# Designing a minibinder against a pentapeptide repeat protein

The target, a pentapeptide repeat-containing protein from the FCB group: MNKPFIADQTFKGQDFTKDRLQKGEYENCIFEGCDFSNGFLDNQNFIECDFVDCNLSNTNTAHSIFNEVTFSHCKIMGLKFEECNDFLMAFSFIDCVLNFSSFYQLKLKGIRFSDCKLIEVDFTESDLTDAVFDSCDLGKAIFNLSILEKTDFETSYNFQIDPEQNRLKKAKFSKDNILGLLGKYDLNISN

The starting binder, 64 residues in three helices: GDEEVRRRYLAIRARLAVEQEAAGIDDGPLSPVSVLDRHYQRFLTGNPRHRARMARVLDRLAAQ

The two are predicted to dock like this:
């Protein structure tokens, strides 16, 4: 059961779609321009790692730990984050495409998404207390039985959130996007 | 100080051991207790990065 410990390395431009990243514990590593798509990142431990300009679409992340991991400018489509090991789970996303991914039932208190596309992402039964969706496209994102207390939607757009099925105490909205709470009522709204 | 960190680590470790057993999580390199223990071992080496990380790890686990 020994896994290599790899620290302070940069993996640049590597294709991991055939030969996977070696199973291990990665600390303070940078994965730049790497392709993991349709491949395997399962049973890994990532500590303070950065993924920059990577493709992780449809990547198997089962049982992997993501402790203080940042994804920047990544394509992360169809990834099932609930299959990860959620111990010390902490990640943030900057300028990523996360369309069709899932955070089903995850505890994501304080998570930050900045400038992300979150089209049809599943947040069903997630805890997003104090989370921030900064300048994010939440078109068709699924919020069902979710905890959205103090969640910051002020700069996000295209969402439809049923206020009767989600906990919204002190959630933040703008005057322009608050209408995203009213879609189920098929209202006739004038200017 | 270091004694406060050790006391926090031991208290959280005991809690995680109980939770891990209740959840049916096997001992292994990715188990909560094993991961916490490695963070503490790195803290003990004195490396400033690992010392700062240990504080954040303990704070986050205490908030759960």
């Amino acid at each position: 059961m020994n896994k290599p410990f790899i620290a302070d390395q940069t993996f640049k431009g590597q294709d991991f779609t055939k030969d996977r990243l070696q199973k291990g514990e990665y600390e303070n590593c940078i994965f730049e321009g790497c392709d993991f798509s349709n491949g395997f990142l399962d049973n890994q431990n990532f500590i303070e790692c950065d993924f920059v300009d990577c493709n992780l679409s449809n990547t198997n992340t089962a049982h992997s730990i993501f402790n203080e991991v940042t994804f920047s400018h990544c394509k992360i489509m169809g990834l099932k984050f609930e299959e990860c090991n959620d111990f010390l789970m902490a990640f943030s996303f900057i300028d990523c495409v996360l369309n069709f991914s899932s955070f089903y039932q995850l505890k994501l208190k304080g998570i930050r998404f900045s400038d992300c596309k979150l089209i049809e992402v599943d947040f069903t039964e997630s805890d997003l207390t104090d989370a921030v969706f900064d300048s994010c496209d939440l078109g068709k994102a699924i919020f069902n039985l979710s905890i959205l207390e103090k969640t910051d939607f002020e700069t996000s757009y295209n969402f439809q959130i049923d206020p009767e099925q989600n906990r919204l105490k002190k959630a933040k909205f703008s005057k322009d996007n608050i209408l995203g709470l009213l879609g189920k009522y098929d209202l006739n709204i004038s200017n | 100080g270091d004694e406060e960190v050790r006391r926090r680590y031991l208290a959280i470790r005991a809690r995680l051991a109980v939770e891990q057993e209740a959840a049916g999580i096997d001992d292994g390199p990715l188990s909560p207790v094993s991961v916490l223990d490695r963070h503490y071992q790195r803290f003990l080496t004195g490396n400033p990065r690992h010392r700062a990380r240990m504080a954040r790890v303990l704070d986050r686990l205490a908030a759960q």

The site spans strands and loops of the target. It offers acidic side chains (D8, E25, E27, E48, E68), hydrophobic strand residues (F5, I47, I65) and a loop bearing F87 and L88. All structures here are computed, and each change in binding is a model's assessment of the interface, not a measurement.

## The acidic strands and the helices facing them

In the computational model, do the binder mutations H50->R, R53->Y and R56->H together tighten or loosen the complex?

They loosen it greatly. In the starting helix 3, H50 hydrogen-bonds to target E27, R53 forms salt bridges with target E27 and E48, and R56 with target E48 and E68. The mutant cannot be placed reliably, so its contacts are unknown. Tyrosine and a mostly neutral histidine probably serve these acids poorly, although no single mutation can be blamed.

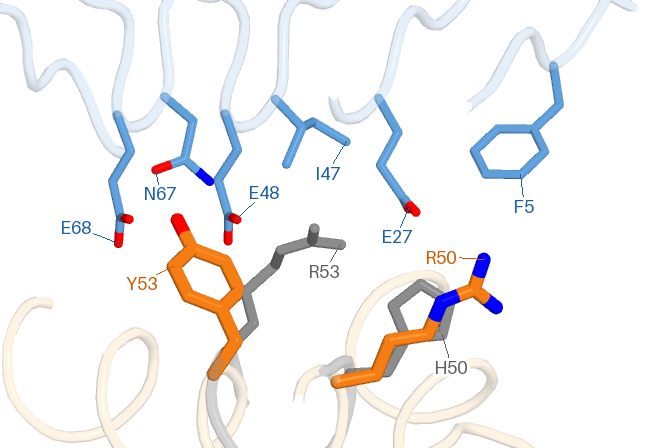
R53->Y and H50->R, laid onto the earlier pose, with old side chains gray, new ones orange, and target residues including E27, I47 and E48 blue. Throughout, dashed lines are the polar contacts of just the one model drawn; a bond that most other predictions lack is treated as absent in the text.

Is any binding penalty predicted for H39->L, R42->M and R60->W?

Yes, there is a penalty. L39 only grazes target I47, where H39 rests. M42 keeps contact with target F5 but loses the salt bridge to E25. W60 still lies against target L88, without arginine's bonds to N67, E68 and the L88 backbone. The likely cost is giving up polar interactions for little new hydrophobic contact.

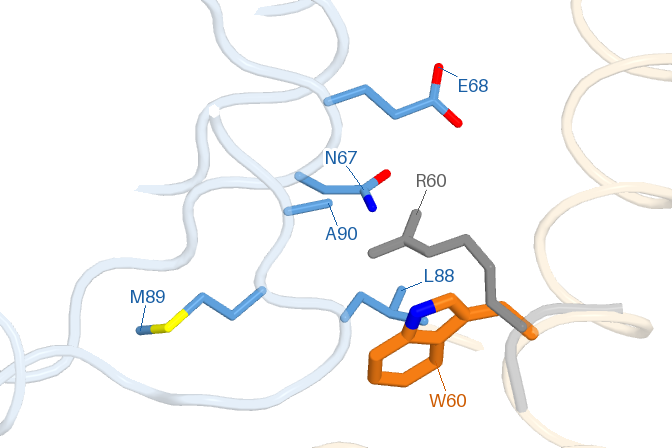
R60->W beside target N67, E68 and L88.

## The periphery and the F87 loop

Would G1->D, S34->A and N47->L be a predicted gain or loss for binding?

A gain, and all three are carried forward. None of these positions touches the target steadily, before or after, and binder H50 loses its hydrogen bond to target E27. The contacts do not explain the improvement.

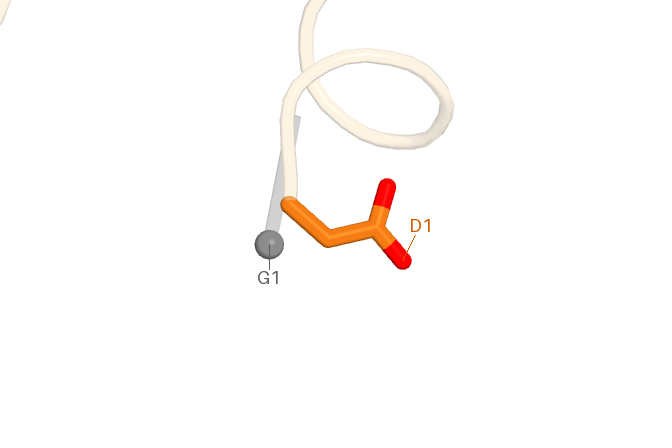
G1->D, with no target residue near enough to draw.

True or false: relative to the best design so far, P32->L, R56->K and R60->M are predicted to favor binding.

False; they strongly disfavor it, and the model finds no dependable placement. Beforehand, P32 rests on target F87, R56 pairs with target E48 and E68, and R60 bonds to target N67, E68 and L88. Lysine has fewer hydrogen-bond donors than arginine, and methionine's side chain has none. Either change might matter, as might losing the rigid proline.

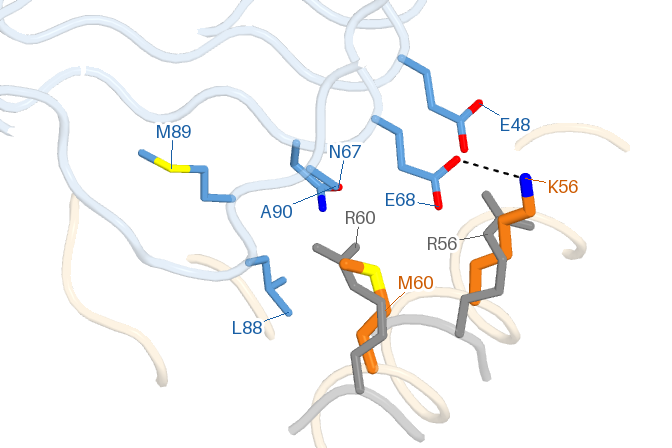
R60->M and R56->K near target E48, N67, E68 and L88.

Does V18->A tighten or loosen the modelled complex?

It tightens the complex and is kept. Neither side chain at this helix 1 position makes lasting contact with the target. Binder R56 now leans on target E68, which suggests an indirect effect, but the cause remains unclear.

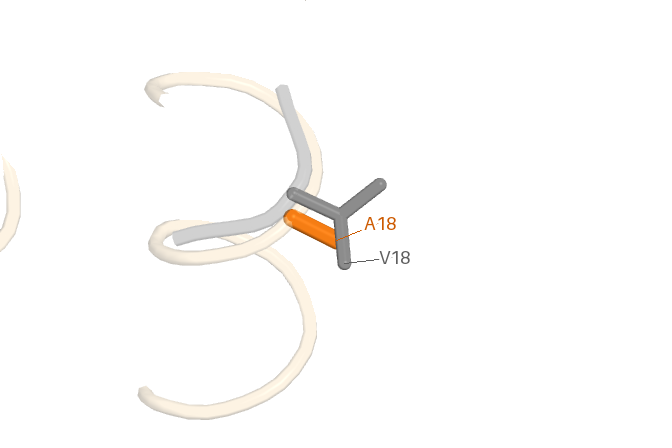
V18->A, with no target residue within drawing range.

Does P32->Y carry any predicted binding penalty?

Yes, it does. The tyrosine, in helix 2, keeps proline's contact with target F87 and adds a hydrogen bond to target D86. However, binder L30 comes away from target N45 and I65, and binder R56 no longer leans on target E68. The larger ring may disturb the surrounding fit by more than its new bond repays.

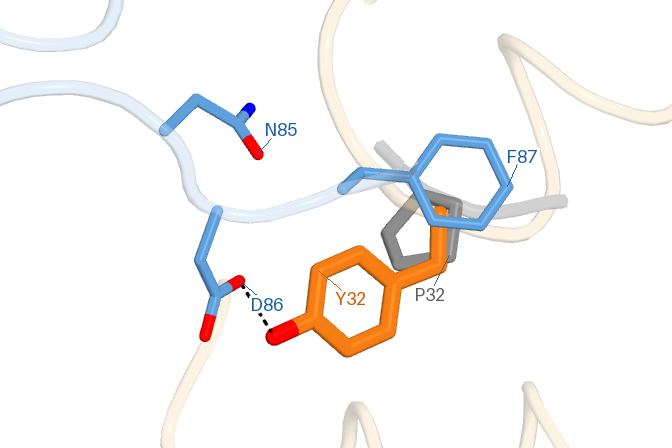
P32->Y beside target N85, D86 and F87.

## Around target N67, E68 and L88

Would the model count A18->V, E19->Q and R60->K as a gain or a loss for binding?

A large loss. Binder positions 18 and 19 have no stable target contacts in either form. K60 still touches target L88 and bonds to its backbone, but lacks arginine's links to target N67 and E68. Positive charge alone may be insufficient here, though this mutant also undoes the helpful V18->A.

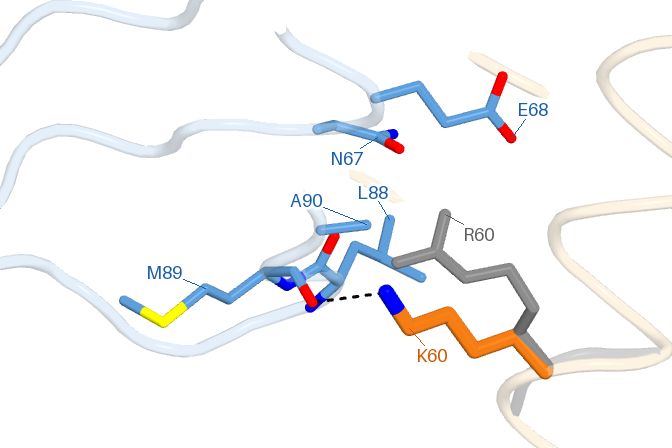
R60->K near target N67, E68 and L88.

True or false: P32->W, H39->S and R60->L would favor binding in the model.

False; they would disfavor it heavily. W32 extends beyond target F87 to N67 and L88, and S39 trades contact with target I47 for a hydrogen bond to E48. L60 retains only nonpolar contact with target L88. The binder shifts, and its L30 leaves target N43, I65 and N85 for E25. Both the displacement and the loss of R60's polar bonds plausibly contribute.

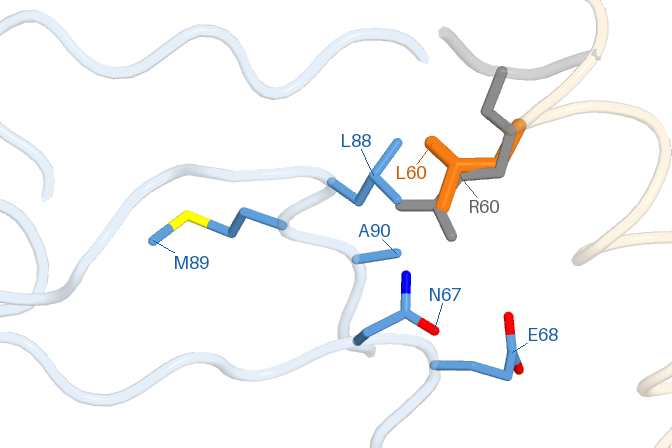
R60->L beside target N67, E68 and L88.

## The faces of helices 2 and 3

Is R42->S predicted to tighten or loosen the complex?

Neither; modelled binding is about the same, and R42 stays. Serine gives up contact with target F5 and the salt bridge to E25, but hydrogen-bonds to target E27. Binder R38 takes over against target F5, and binder H50 regains its bond to E27. Such adjustments may offset the losses, which include binder R49's salt bridge to E27.

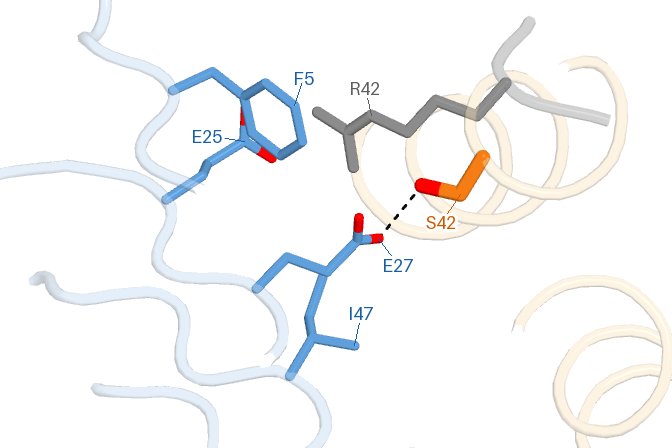
R42->S among target F5, E25, E27 and I47.

Are L36->F, A55->Q and V57->D a gain or a loss for computed binding?

A gain, and all three join the best design so far. F36 reaches target F87, whereas leucine has no steady contact. Position 55 stays off the interface. D57 keeps valine's contact with target L88 but brings a negative charge near target E68. Elsewhere, binder H50 engages target E27 and binder H39 leaves target I47. The new aromatic pairing is an appealing explanation, but this mutant does not isolate it.

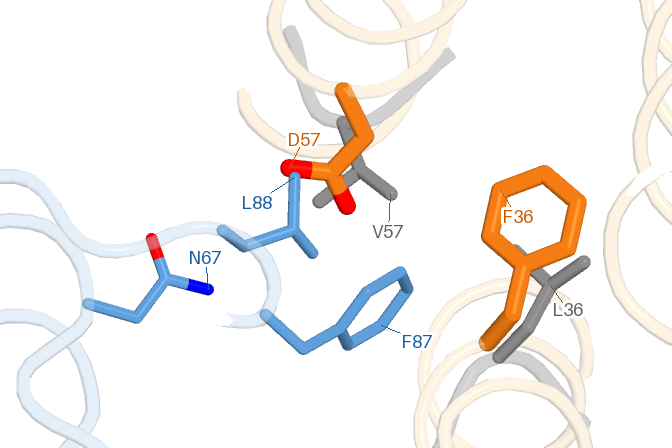
V57->D and L36->F near target N67, F87 and L88.

Should we expect a binding penalty from R42->I?

Yes, the model predicts a large one. Isoleucine still meets target F5 but cannot form the salt bridges that R42 now makes with target E25 and E27. Serine, tolerated in an earlier background, keeps a polar link to these acids, while methionine, part of an unfavorable mutant, does not. Polarity therefore seems more useful here than hydrophobic contact alone.

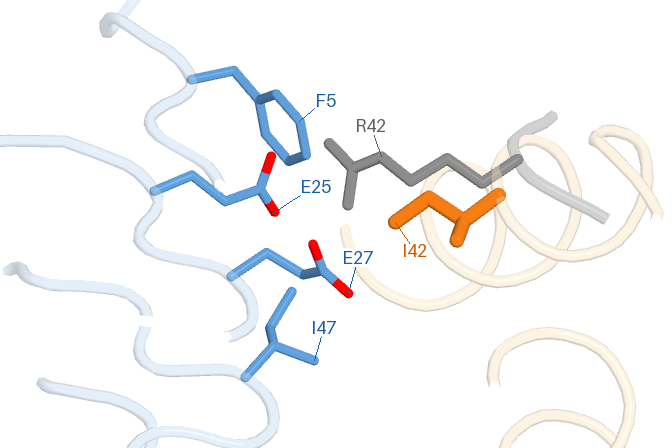
R42->I among target F5, E25, E27 and I47.

## The binder's L30 loop and the surrounding interface

True or false: L30->R, F36->L and R56->V are expected to favor binding over the best design so far.

False; predicted binding is far weaker, with no trustworthy bound arrangement. L30 normally nestles among target N43, N45 and I65, its backbone bonded to N85, and a long charged side chain may fit badly there. The mutant also removes the ring that meets target F87 and the charge that pairs with target E48 and E68, so the causes cannot be separated.

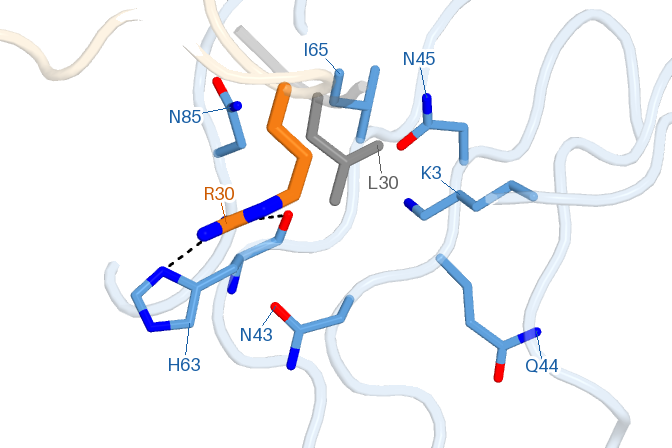
L30->R near target N43, N45, I65 and N85.

In the model, does R49->M tighten or loosen the complex?

It loosens it greatly. R49, in helix 3, forms salt bridges with target D8 and E27, while methionine finds no lasting partner. Binder L30 also moves toward target G24 and E25. Since methionine is long and flexible but uncharged, arginine's charged tip probably helps hold the binder in register.

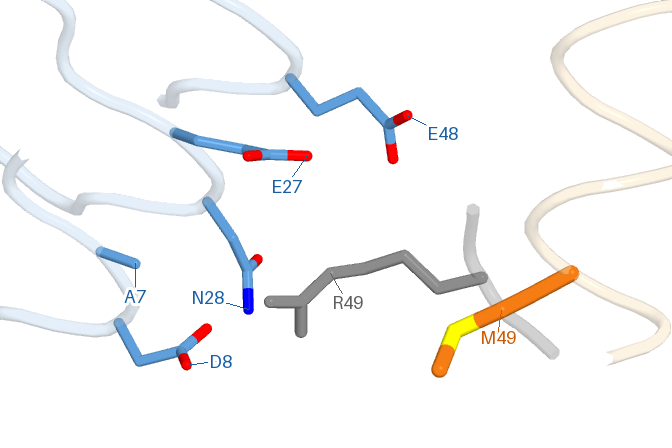
R49->M beside target D8, E27 and N28.

Is there any computed binding penalty from L30->D, R56->F and R60->V?

Yes, a severe one. D30 keeps its contacts with target I65 and N85 and gains a salt bridge to K3, but loses N43 and N45. F56 merely brushes target E68, as V60 does target L88. Binder R53 picks up target N67 and E68, yet the new interactions apparently cannot replace those removed.

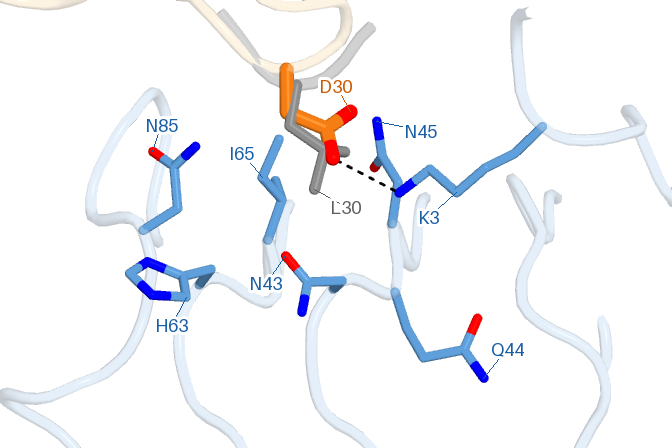
L30->D near target K3, N43, N45, I65 and N85.

## Beside target F87 and L88

Would V35->A be a gain or a loss for predicted binding?

A large loss. Valine, in helix 2, sits against target F87, whereas alanine only skims target E25, N45 and F87. Binder L30 again slides toward target G24 and E25. Valine's branched side chain seems to fill a space that keeps the nearby loop seated.

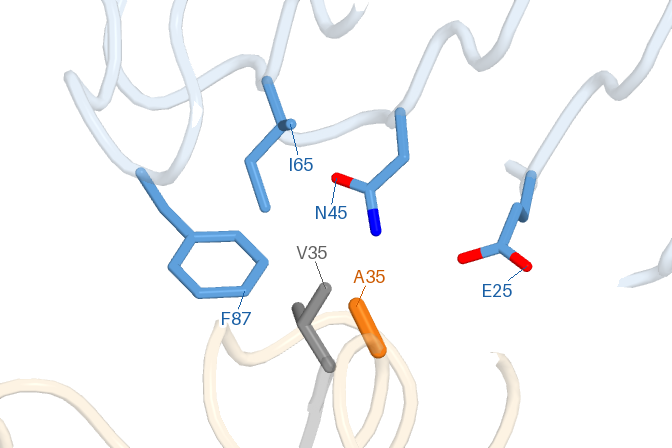
V35->A among target E25, N45, I65 and F87.

True or false: D57->Y would favor modelled binding.

False; it would disfavor it, so D57 stays. Tyrosine removes the like charge near target E68, keeps contact with L88 and hydrogen-bonds to N67. But binder L30 loses target N45 and I65, and binder R42 loses its salt bridge to target E27. As at position 32, a bulky residue may gain locally while upsetting the fit elsewhere.

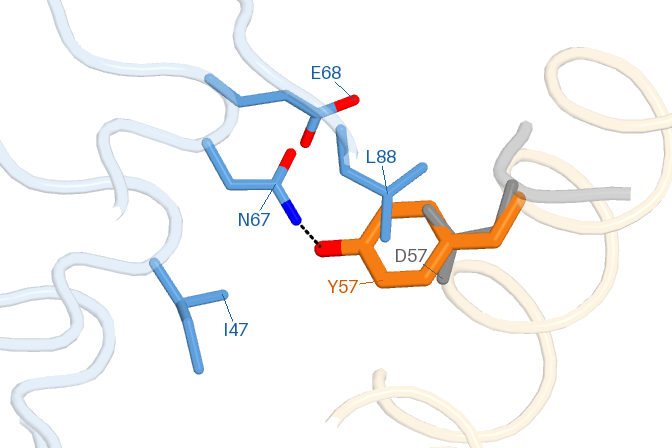
D57->Y near target I47, N67, E68 and L88.

## The whole interface

The best design overall carries G1->D, V18->A, S34->A, L36->F, N47->L, A55->Q and V57->D. It is predicted to bind far better than the starting binder, with a confidently modelled interface.

Its sequence: DDEEVRRRYLAIRARLAAEQEAAGIDDGPLSPVAVFDRHYQRFLTGLPRHRARMQRDLDRLAAQ

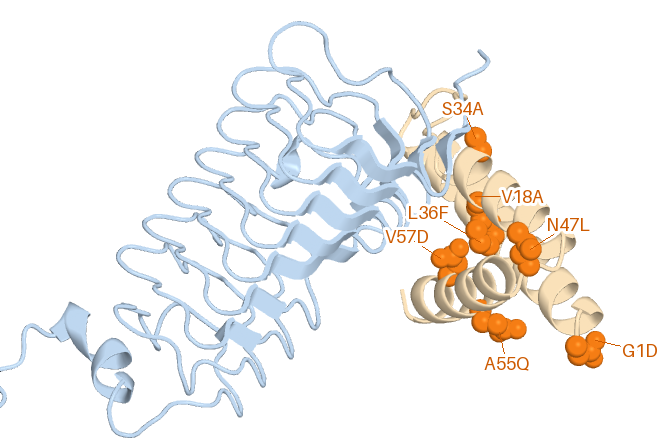
The final complex, with the target pale blue, the binder pale orange and side chains that differ from the start as orange spheres.

The predictions favor a binder that meets the target's acids with arginines: R49 for D8 and E27, R53 for E27 and E48, R56 for E48 and E68, and R60 for E68 along with N67 and the L88 backbone. The evidence is most direct for R49, since the others change only in combination. Binder position 42 appears to need a polar side chain able to reach target E25 or E27.

They also favor a snug hydrophobic surround for target F87, supplied by binder L16, P32, V35, F36 and L61, with binder L30 seated against target N43, N45 and I65. They argue against shrinking V35 to alanine, making binder position 42 or 49 hydrophobic, and placing bulky aromatics at 32 or 57, where an added hydrogen bond comes with lost contacts elsewhere.